# Editing a nanobody against a ParA family protein

The target is a ParA family protein from Actinomycetes.

Target sequence: MTHYIGILNSKGGVGKTTTAIHLAQALVPQHSVELWDADPQGSATDWAYTTEEHGQPLPFPVASVNHREISRKTTEADFVLIDTPPGNSQVLDAAADRSTILIIPTKPASLDMTRVWATLDSIPATLPAIVLLTHANPRTISYQQAIEALDQAQIAVFDTPIKNLETIKNNANTYPKDLAGYEQVAAELLNLIGDES

Starting nanobody, numbered sequentially along the chain: QVQLQESGGGLVQAGGSLRLSCAASERLSLIYAMGWFRQAPGREREFLAQIKWSSGRTYYAESVKDRTTISRDNAKNTVYLEMNNLNADDTGIYFCAARDLRWLGSDDGYHYWGQGTQVTVSS

Modelled complex:
Amino acid sequence: MTHYIGILNSKGGVGKTTTAIHLAQALVPQHSVELWDADPQGSATDWAYTTEEHGQPLPFPVASVNHREISRKTTEADFVLIDTPPGNSQVLDAAADRSTILIIPTKPASLDMTRVWATLDSIPATLPAIVLLTHANPRTISYQQAIEALDQAQIAVFDTPIKNLETIKNNANTYPKDLAGYEQVAAELLNLIGDES
Amino acid sequence: QVQLQESGGGLVQAGGSLRLSCAASERLSLIYAMGWFRQAPGREREFLAQIKWSSGRTYYAESVKDRTTISRDNAKNTVYLEMNNLNADDTGIYFCAARDLRWLGSDDGYHYWGQGTQVTVSS
Repeated sequence: MTHYIGILNSKGGVGKTTTAIHLAQALVPQHSVELWDADPQGSATDWAYTTEEHGQPLPFPVASVNHREISRKTTEADFVLIDTPPGNSQVLDAAADRSTILIIPTKPASLDMTRVWATLDSIPATLPAIVLLTHANPRTISYQQAIEALDQAQIAVFDTPIKNLETIKNNANTYPKDLAGYEQVAAELLNLIGDES
Repeated sequence: QVQLQESGGGLVQAGGSLRLSCAASERLSLIYAMGWFRQAPGREREFLAQIKWSSGRTYYAESVKDRTTISRDNAKNTVYLEMNNLNADDTGIYFCAARDLRWLGSDDGYHYWGQGTQVTVSS
């Protein structure tokens, strides 16, 4: 059985493509994974191409998809990660309809947090969703305020934040050697799904 | 649907301990957290403890944290509550509850509830 994981936020620049690539790679040692790049900017597709050119291809296929392909494309993989663009209702609807679980990457800044609420309002209430805090520094007031806001609103959040911004920047368009905590995010995800696929 | 069944209630001596369990009817999938509540007669239902299913991280109500432990056994689809140094004020119906990953806004946040188990503390 294939688990479809949509990676969505209405705001750009919160780490959607980075999350898709790193999480896919964290899952690969134990599972088969495909990444479907639904963003017209094609950042995940470009990332995969660049690593191939440098002789270190990503350990999972990356395919460019439109909203119709999200609904119709079949696979034998254990996981499909769907990297979505901000603000495209057709792609968002298709990803939400196909997904087993949504991951909402967001920065802990107050403006980015309001987009979590907007993203949740734009999806079906029955669709499982969980926030991933990116660009996080747990020592900051903004991080603590974000955790408190999520807790007060009873919004699910991964316990593992993505903290190492420099590692993430250095990984861009490379084969990531340091997954910057995404291994722990993958472990939490597998526990939530409760499946060995 | 997940169905929750509490067990381990009954009569307990003051100063003693209780160990409650809550078995899920099926494998826990897409459940974010499980928790324990209690309700004494004529009082509001009171939060006791929560465990996040994904990570095992725990959270406790301040009033009971020094004598209470929540734990889980993924293989048995079971969550446990242990509470020590019981007194008469601990008498009530104890409920297991689960939060799924659906966003519920600022409401209660728990979607599934057990039917509860009676705990009575005698002197």

All structures and binding effects here are computer predictions, not measurements.

## Design 1: I31V and D108N

What happens with I31V in CDR1 and D108N in CDR3?

Prediction: The pair is damaging, so the starting nanobody remains the running best. Binder residue 31 only grazes target Leu192 before and after. The backbone of binder Asp108 hydrogen-bonds to target Gln154, whereas Asn108 loses that bond, which may explain the decline.

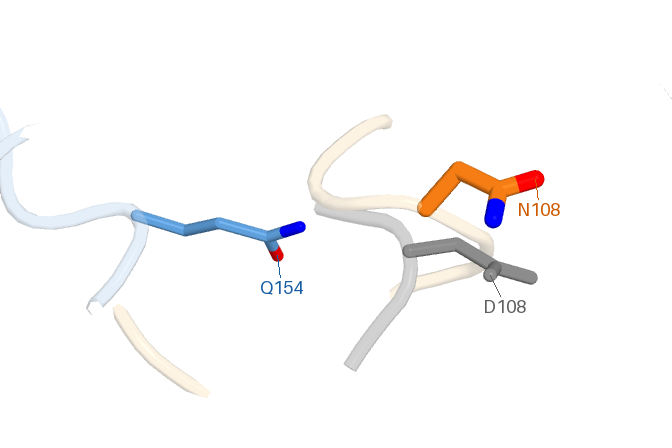
D108N beside target Gln154, with the old side chain gray, the new one orange and target residues blue. Each close-up shows one of several predicted models, with close polar atoms joined by dashes; the text goes by what most predictions agree on, which may be fewer bonds.

## Design 2: L30Y and G105R

How do L30Y in CDR1 and G105R in CDR3 affect the starting nanobody?

Prediction: Binding is stronger, and both edits enter the running best. Binder Tyr30 keeps leucine's contact with target Pro128 and backbone bond to Leu192, while also reaching Ile101 and Ile193, a nonpolar patch suited to a ring.

Binder Gly105 hardly met the target. Arg105 lies against target Leu120 and Ala125 and hydrogen-bonds to the backbone of Pro124, Ala125 and Leu127, plausibly because its long side chain can reach the loop's carbonyls. Either edit could account for the gain.

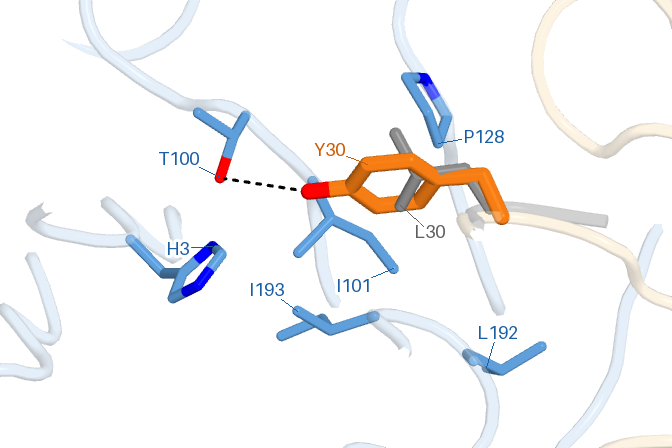
L30Y among target His3, Thr100, Ile101, Pro128, Leu192 and Ile193.

## Design 3: S54D and R105N

What follows from S54D in CDR2 with R105N?

Prediction: The pair is tolerated, with no clear gain, so design 2 stays. Binder Ser54 rested on target Glu188 and Leu192, its backbone bonded to Asn191; Asp54 instead puts negative charge near Glu188. Binder Asn105 gives up arginine's loop contacts and just brushes target Thr126. The pose shifts, however, and a new salt bridge from binder Arg57 to target Asp151 may help compensate.

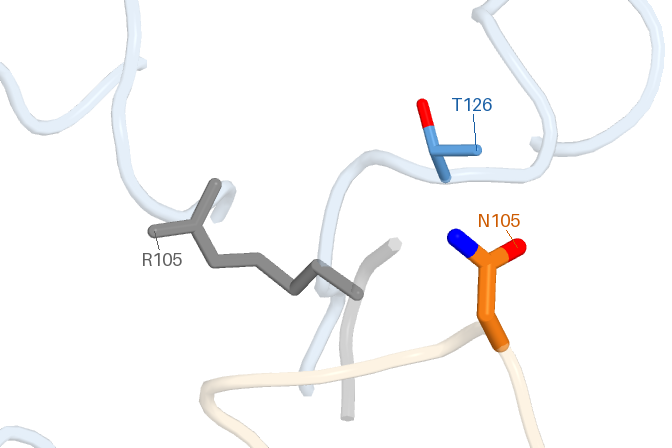
R105N near target Thr126, with the old binder laid onto the new pose.

## Design 4: L28F and R105T

How does design 2 respond to L28F in CDR1 and R105T?

Prediction: Binding is far weaker. Binder Leu28 skimmed target Asn191 and Gly194, and Phe28 finds no stable partner. Binder Thr105 trades arginine's loop contacts for a hydrogen bond to target Gln154. That looks a poor exchange, though the two edits cannot be separated.

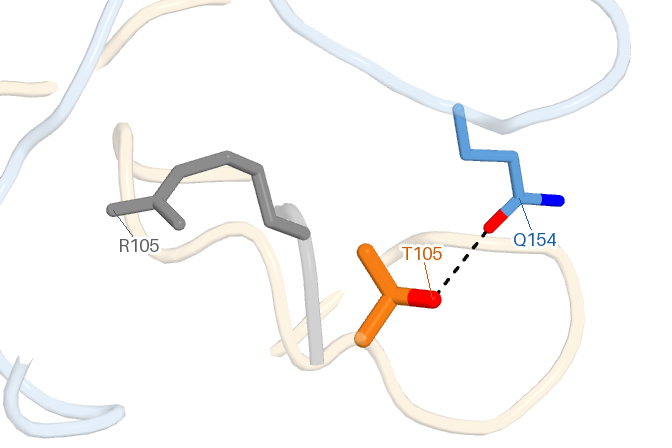
R105T near target Gln154, with the old binder laid onto the new pose.

## Design 5: S54A and L104T

What comes of S54A with L104T in CDR3?

Prediction: Together they are damaging. Binder Ala54 preserves serine's contacts. Binder Leu104 lay against target Gln154 and Ala156, but the smaller, more polar threonine only grazes Ala125, making it the likelier cause.

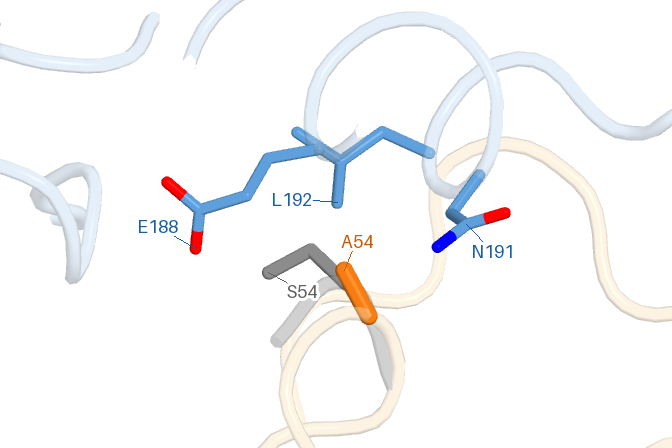
S54A beside target Glu188, Asn191 and Leu192.

## Design 6: K52Y

What does K52Y in CDR2 do?

Prediction: It weakens binding relative to design 2. Binder Lys52 formed a salt bridge with target Asp159 and a hydrogen bond to the Val157 backbone. Uncharged Tyr52 makes no lasting contact here, and binder Ser55 also loses its bond to Asp159.

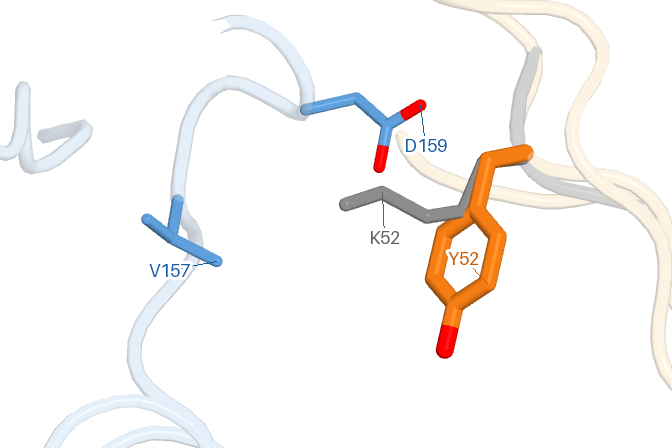
K52Y near target Val157 and Asp159.

## Design 7: S55T

How does S55T in CDR2 fare?

Prediction: The edit is damaging. Like serine, binder Thr55 hydrogen-bonds to target Asp159 and sits against Asp159 and Glu188. The contacts do not explain why an extra methyl group costs anything.

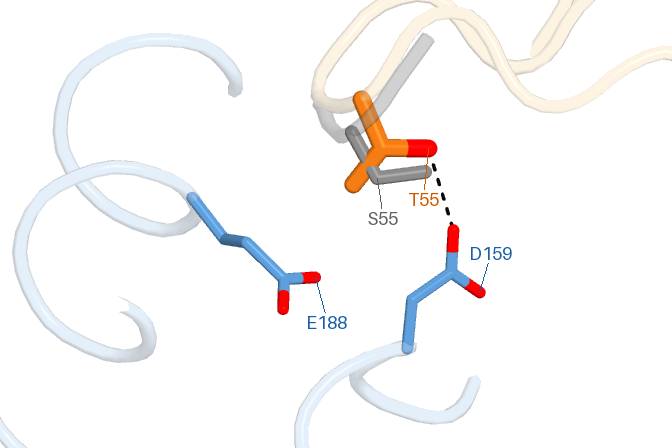
S55T beside target Asp159 and Glu188.

## Design 8: S106P

What is the effect of S106P in CDR3?

Prediction: Binding is weaker than in design 2. Binder residue 106 stays peripheral, brushing target Gln154 instead of Ala125. Proline's restricted backbone may reshape the loop, since binder Leu104 leaves target Gln154 and Ala156, and binder Arg105 leaves Leu120.

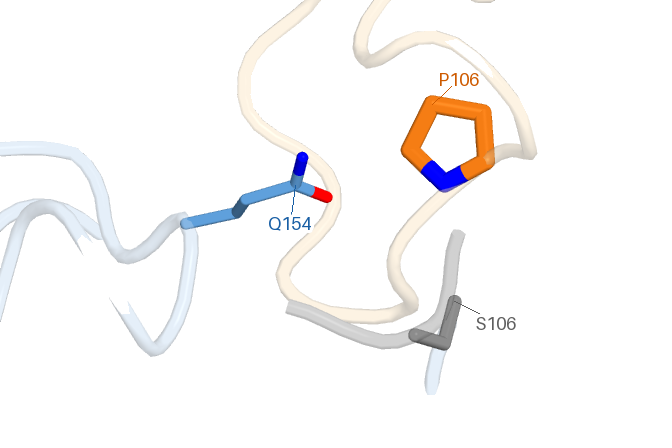
S106P near target Gln154, with the old binder laid onto the new pose.

## Design 9: S54F and R102G

What happens when S54F accompanies R102G in CDR3?

Prediction: The combination is severely damaging. Binder Phe54 lies against target Ala187, Glu188 and Asn191 but loses serine's backbone bond to Asn191 and contact with Leu192. Binder Gly102 has no side chain to replace arginine's packing on target Pro128. Added bulk and lost packing could both contribute.

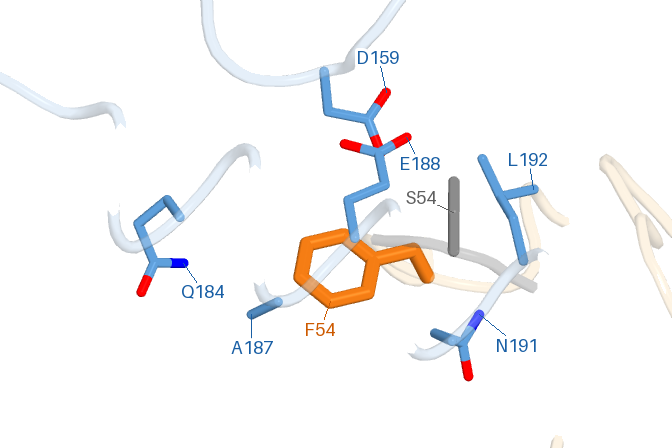
S54F among target Asp159, Gln184, Ala187, Glu188, Asn191 and Leu192.

## Design 10: R99H and W103V

How do R99H and W103V, both in CDR3, change things?

Prediction: Binding weakens, and design 2 remains the running best. Binder His99 loses arginine's hydrogen bond to target Gln154. Binder Trp103 rested on target Thr126, whereas Val103 scarcely reaches Ala125. The shorter side chains may simply lack reach.

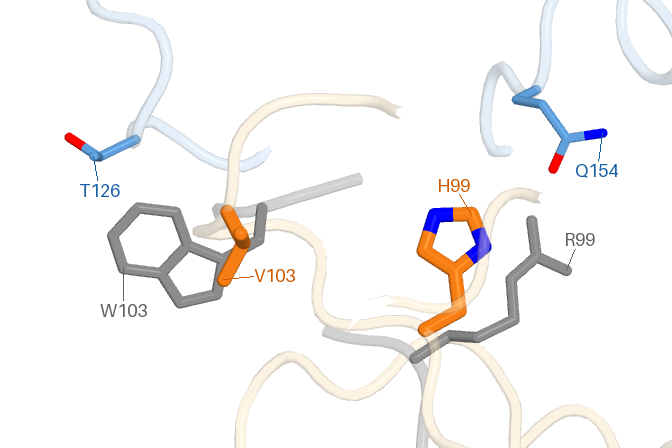
W103V and R99H with target Thr126 and Gln154.

## Design 11: Y30F

What results from Y30F?

Prediction: The edit is tolerated, leaving binding about unchanged, and Tyr30 is kept. Binder Phe30 retains tyrosine's contacts with target Ile101, Pro128, Leu192 and Ile193 and adds Thr100. This suggests that the ring matters more here than the hydroxyl.

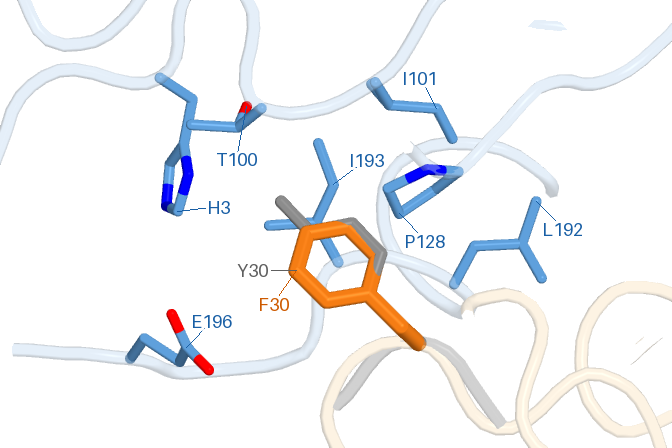
Y30F among target His3, Thr100, Ile101, Pro128, Leu192, Ile193 and Glu196.

## Design 12: R102L

How does R102L compare with the running best?

Prediction: Binding is weaker. Binder Leu102 touches target Thr126 and Leu127 as well as arginine's partner, Pro128. However, binder Trp103 moves from target Thr126 to Trp117 and Leu120, and binder Leu104 leaves Gln154 and Ala156. The rearrangement may outweigh the local gain.

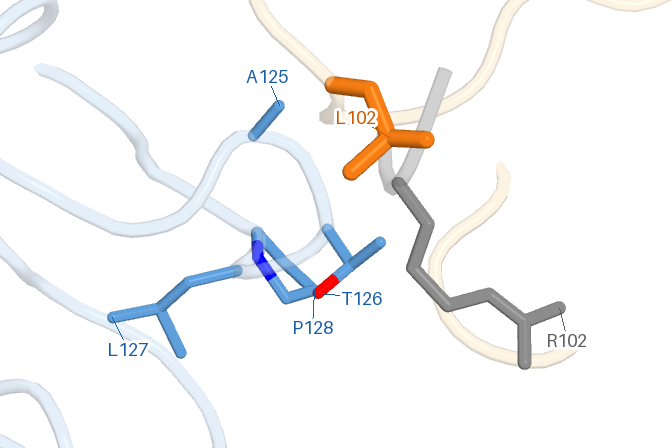
R102L beside target Ala125, Thr126, Leu127 and Pro128.

## Design 13: S55K and G109S

What follows from S55K with G109S in CDR3?

Prediction: This pair is highly damaging. Binder Lys55 stays against target Asp159 and Glu188, but hydrogen-bonds to Thr160 instead of Asp159 and forms no salt bridge despite its acidic neighbors. Binder Ser109 loses glycine's faint contact with target Gln154. Either edit may be responsible.

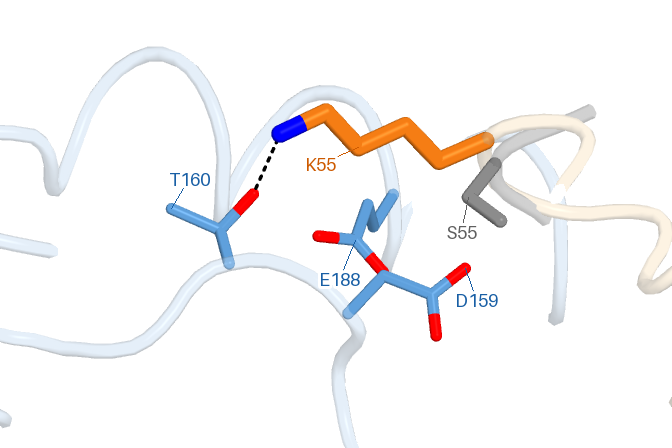
S55K beside target Asp159, Thr160 and Glu188.

## Design 14: Y32F and R105V

What do Y32F in CDR1 and R105V do together?

Prediction: Binding falls far below that of design 2. Binder Phe32 keeps target Ala156 and gains Ile130, but lacks the hydroxyl that bonded to the Val157 backbone. Binder Val105 rests on target Gln154, abandoning arginine's loop contacts. Both edits remove hydrogen-bond donors, a plausible cause.

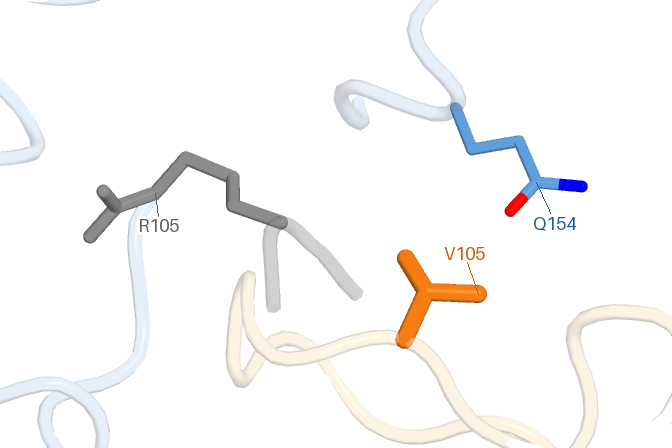
R105V near target Gln154, with the old binder laid onto the new pose.

## Design 15: K52Y and S54G

What happens when K52Y is paired with S54G?

Prediction: The pair is advantageous and joins the running best. Binder Tyr52 gives up lysine's salt bridge and Val157 bond, but now lies against target Asp159, Glu188 and Leu192 and hydrogen-bonds to Glu188. Binder Gly54 keeps its backbone bond to target Asn191 while vacating serine's place against Glu188 and Leu192.

K52Y alone was predicted to be damaging, so glycine probably makes room for the ring. S54G was not tried alone.

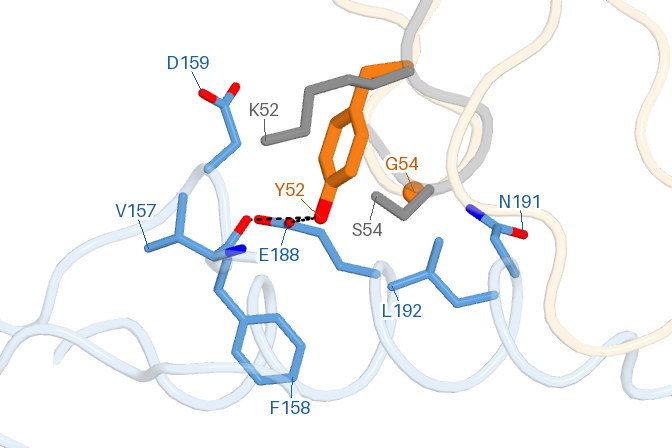
K52Y and S54G among target Val157, Phe158, Asp159, Glu188, Asn191 and Leu192.

## Design 16: R102Y

How does R102Y affect design 15?

Prediction: Binding is stronger, and the edit is kept. Binder Tyr102 rests on target Pro128, as arginine did, and aromatic rings often pair well with proline. Binder Tyr30 also gains a hydrogen bond to target His3 and contact with Thr100, so the benefit may be partly indirect.

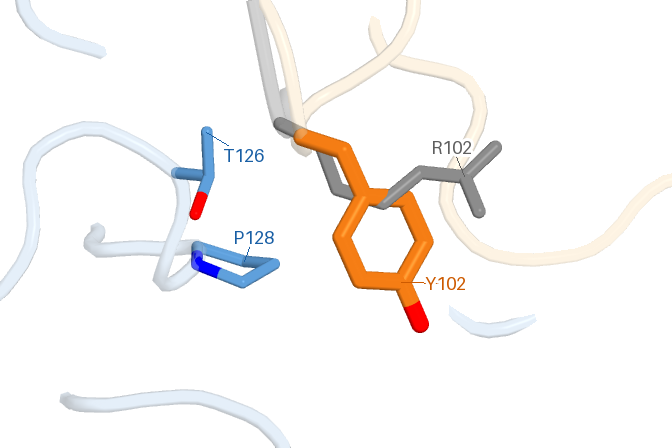
R102Y beside target Thr126 and Pro128.

## What this target wants from a binder

Design 16 is the overall best, carrying L30Y, K52Y, S54G, R102Y and G105R. Its interface is confidently modelled, and its predicted binding is far stronger than the starting nanobody's.

Final sequence: QVQLQESGGGLVQAGGSLRLSCAASERLSYIYAMGWFRQAPGREREFLAQIYWGSGRTYYAESVKDRTTISRDNAKNTVYLEMNNLNADDTGIYFCAARDLYWLRSDDGYHYWGQGTQVTVSS

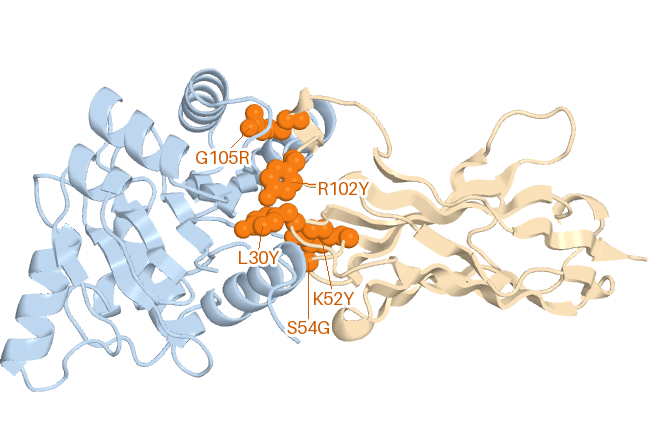
The final complex, with the target pale blue, the binder pale orange and side chains that differ from the start as orange spheres.

The predictions favor aromatic rings around target Pro128: tyrosine or phenylalanine at binder position 30, reaching Ile101 and Ile193, and tyrosine at 102. In CDR3 they also favor Trp103 against target Thr126, Leu104 against Ala156, and Arg105 bonded to the backbone of the Pro124–Leu127 loop, although these three were only edited alongside other positions.

Around target Asp159 and Glu188, the favored binder residues are Tyr52 paired with Gly54, a small hydrogen-bonding Ser55, and Arg57 for a salt bridge to Asp159. Backbone hydrogen bonds to target Asn191, Leu192 and Ile193 further secure the modelled pose.

The predictions argue against Tyr52 with serine at 54, threonine at 55, leucine at 102 and proline at 106. On the less certain evidence of paired edits, they also disfavor phenylalanine at 54, lysine at 55, glycine at 102, and short, branched side chains at 103 to 105.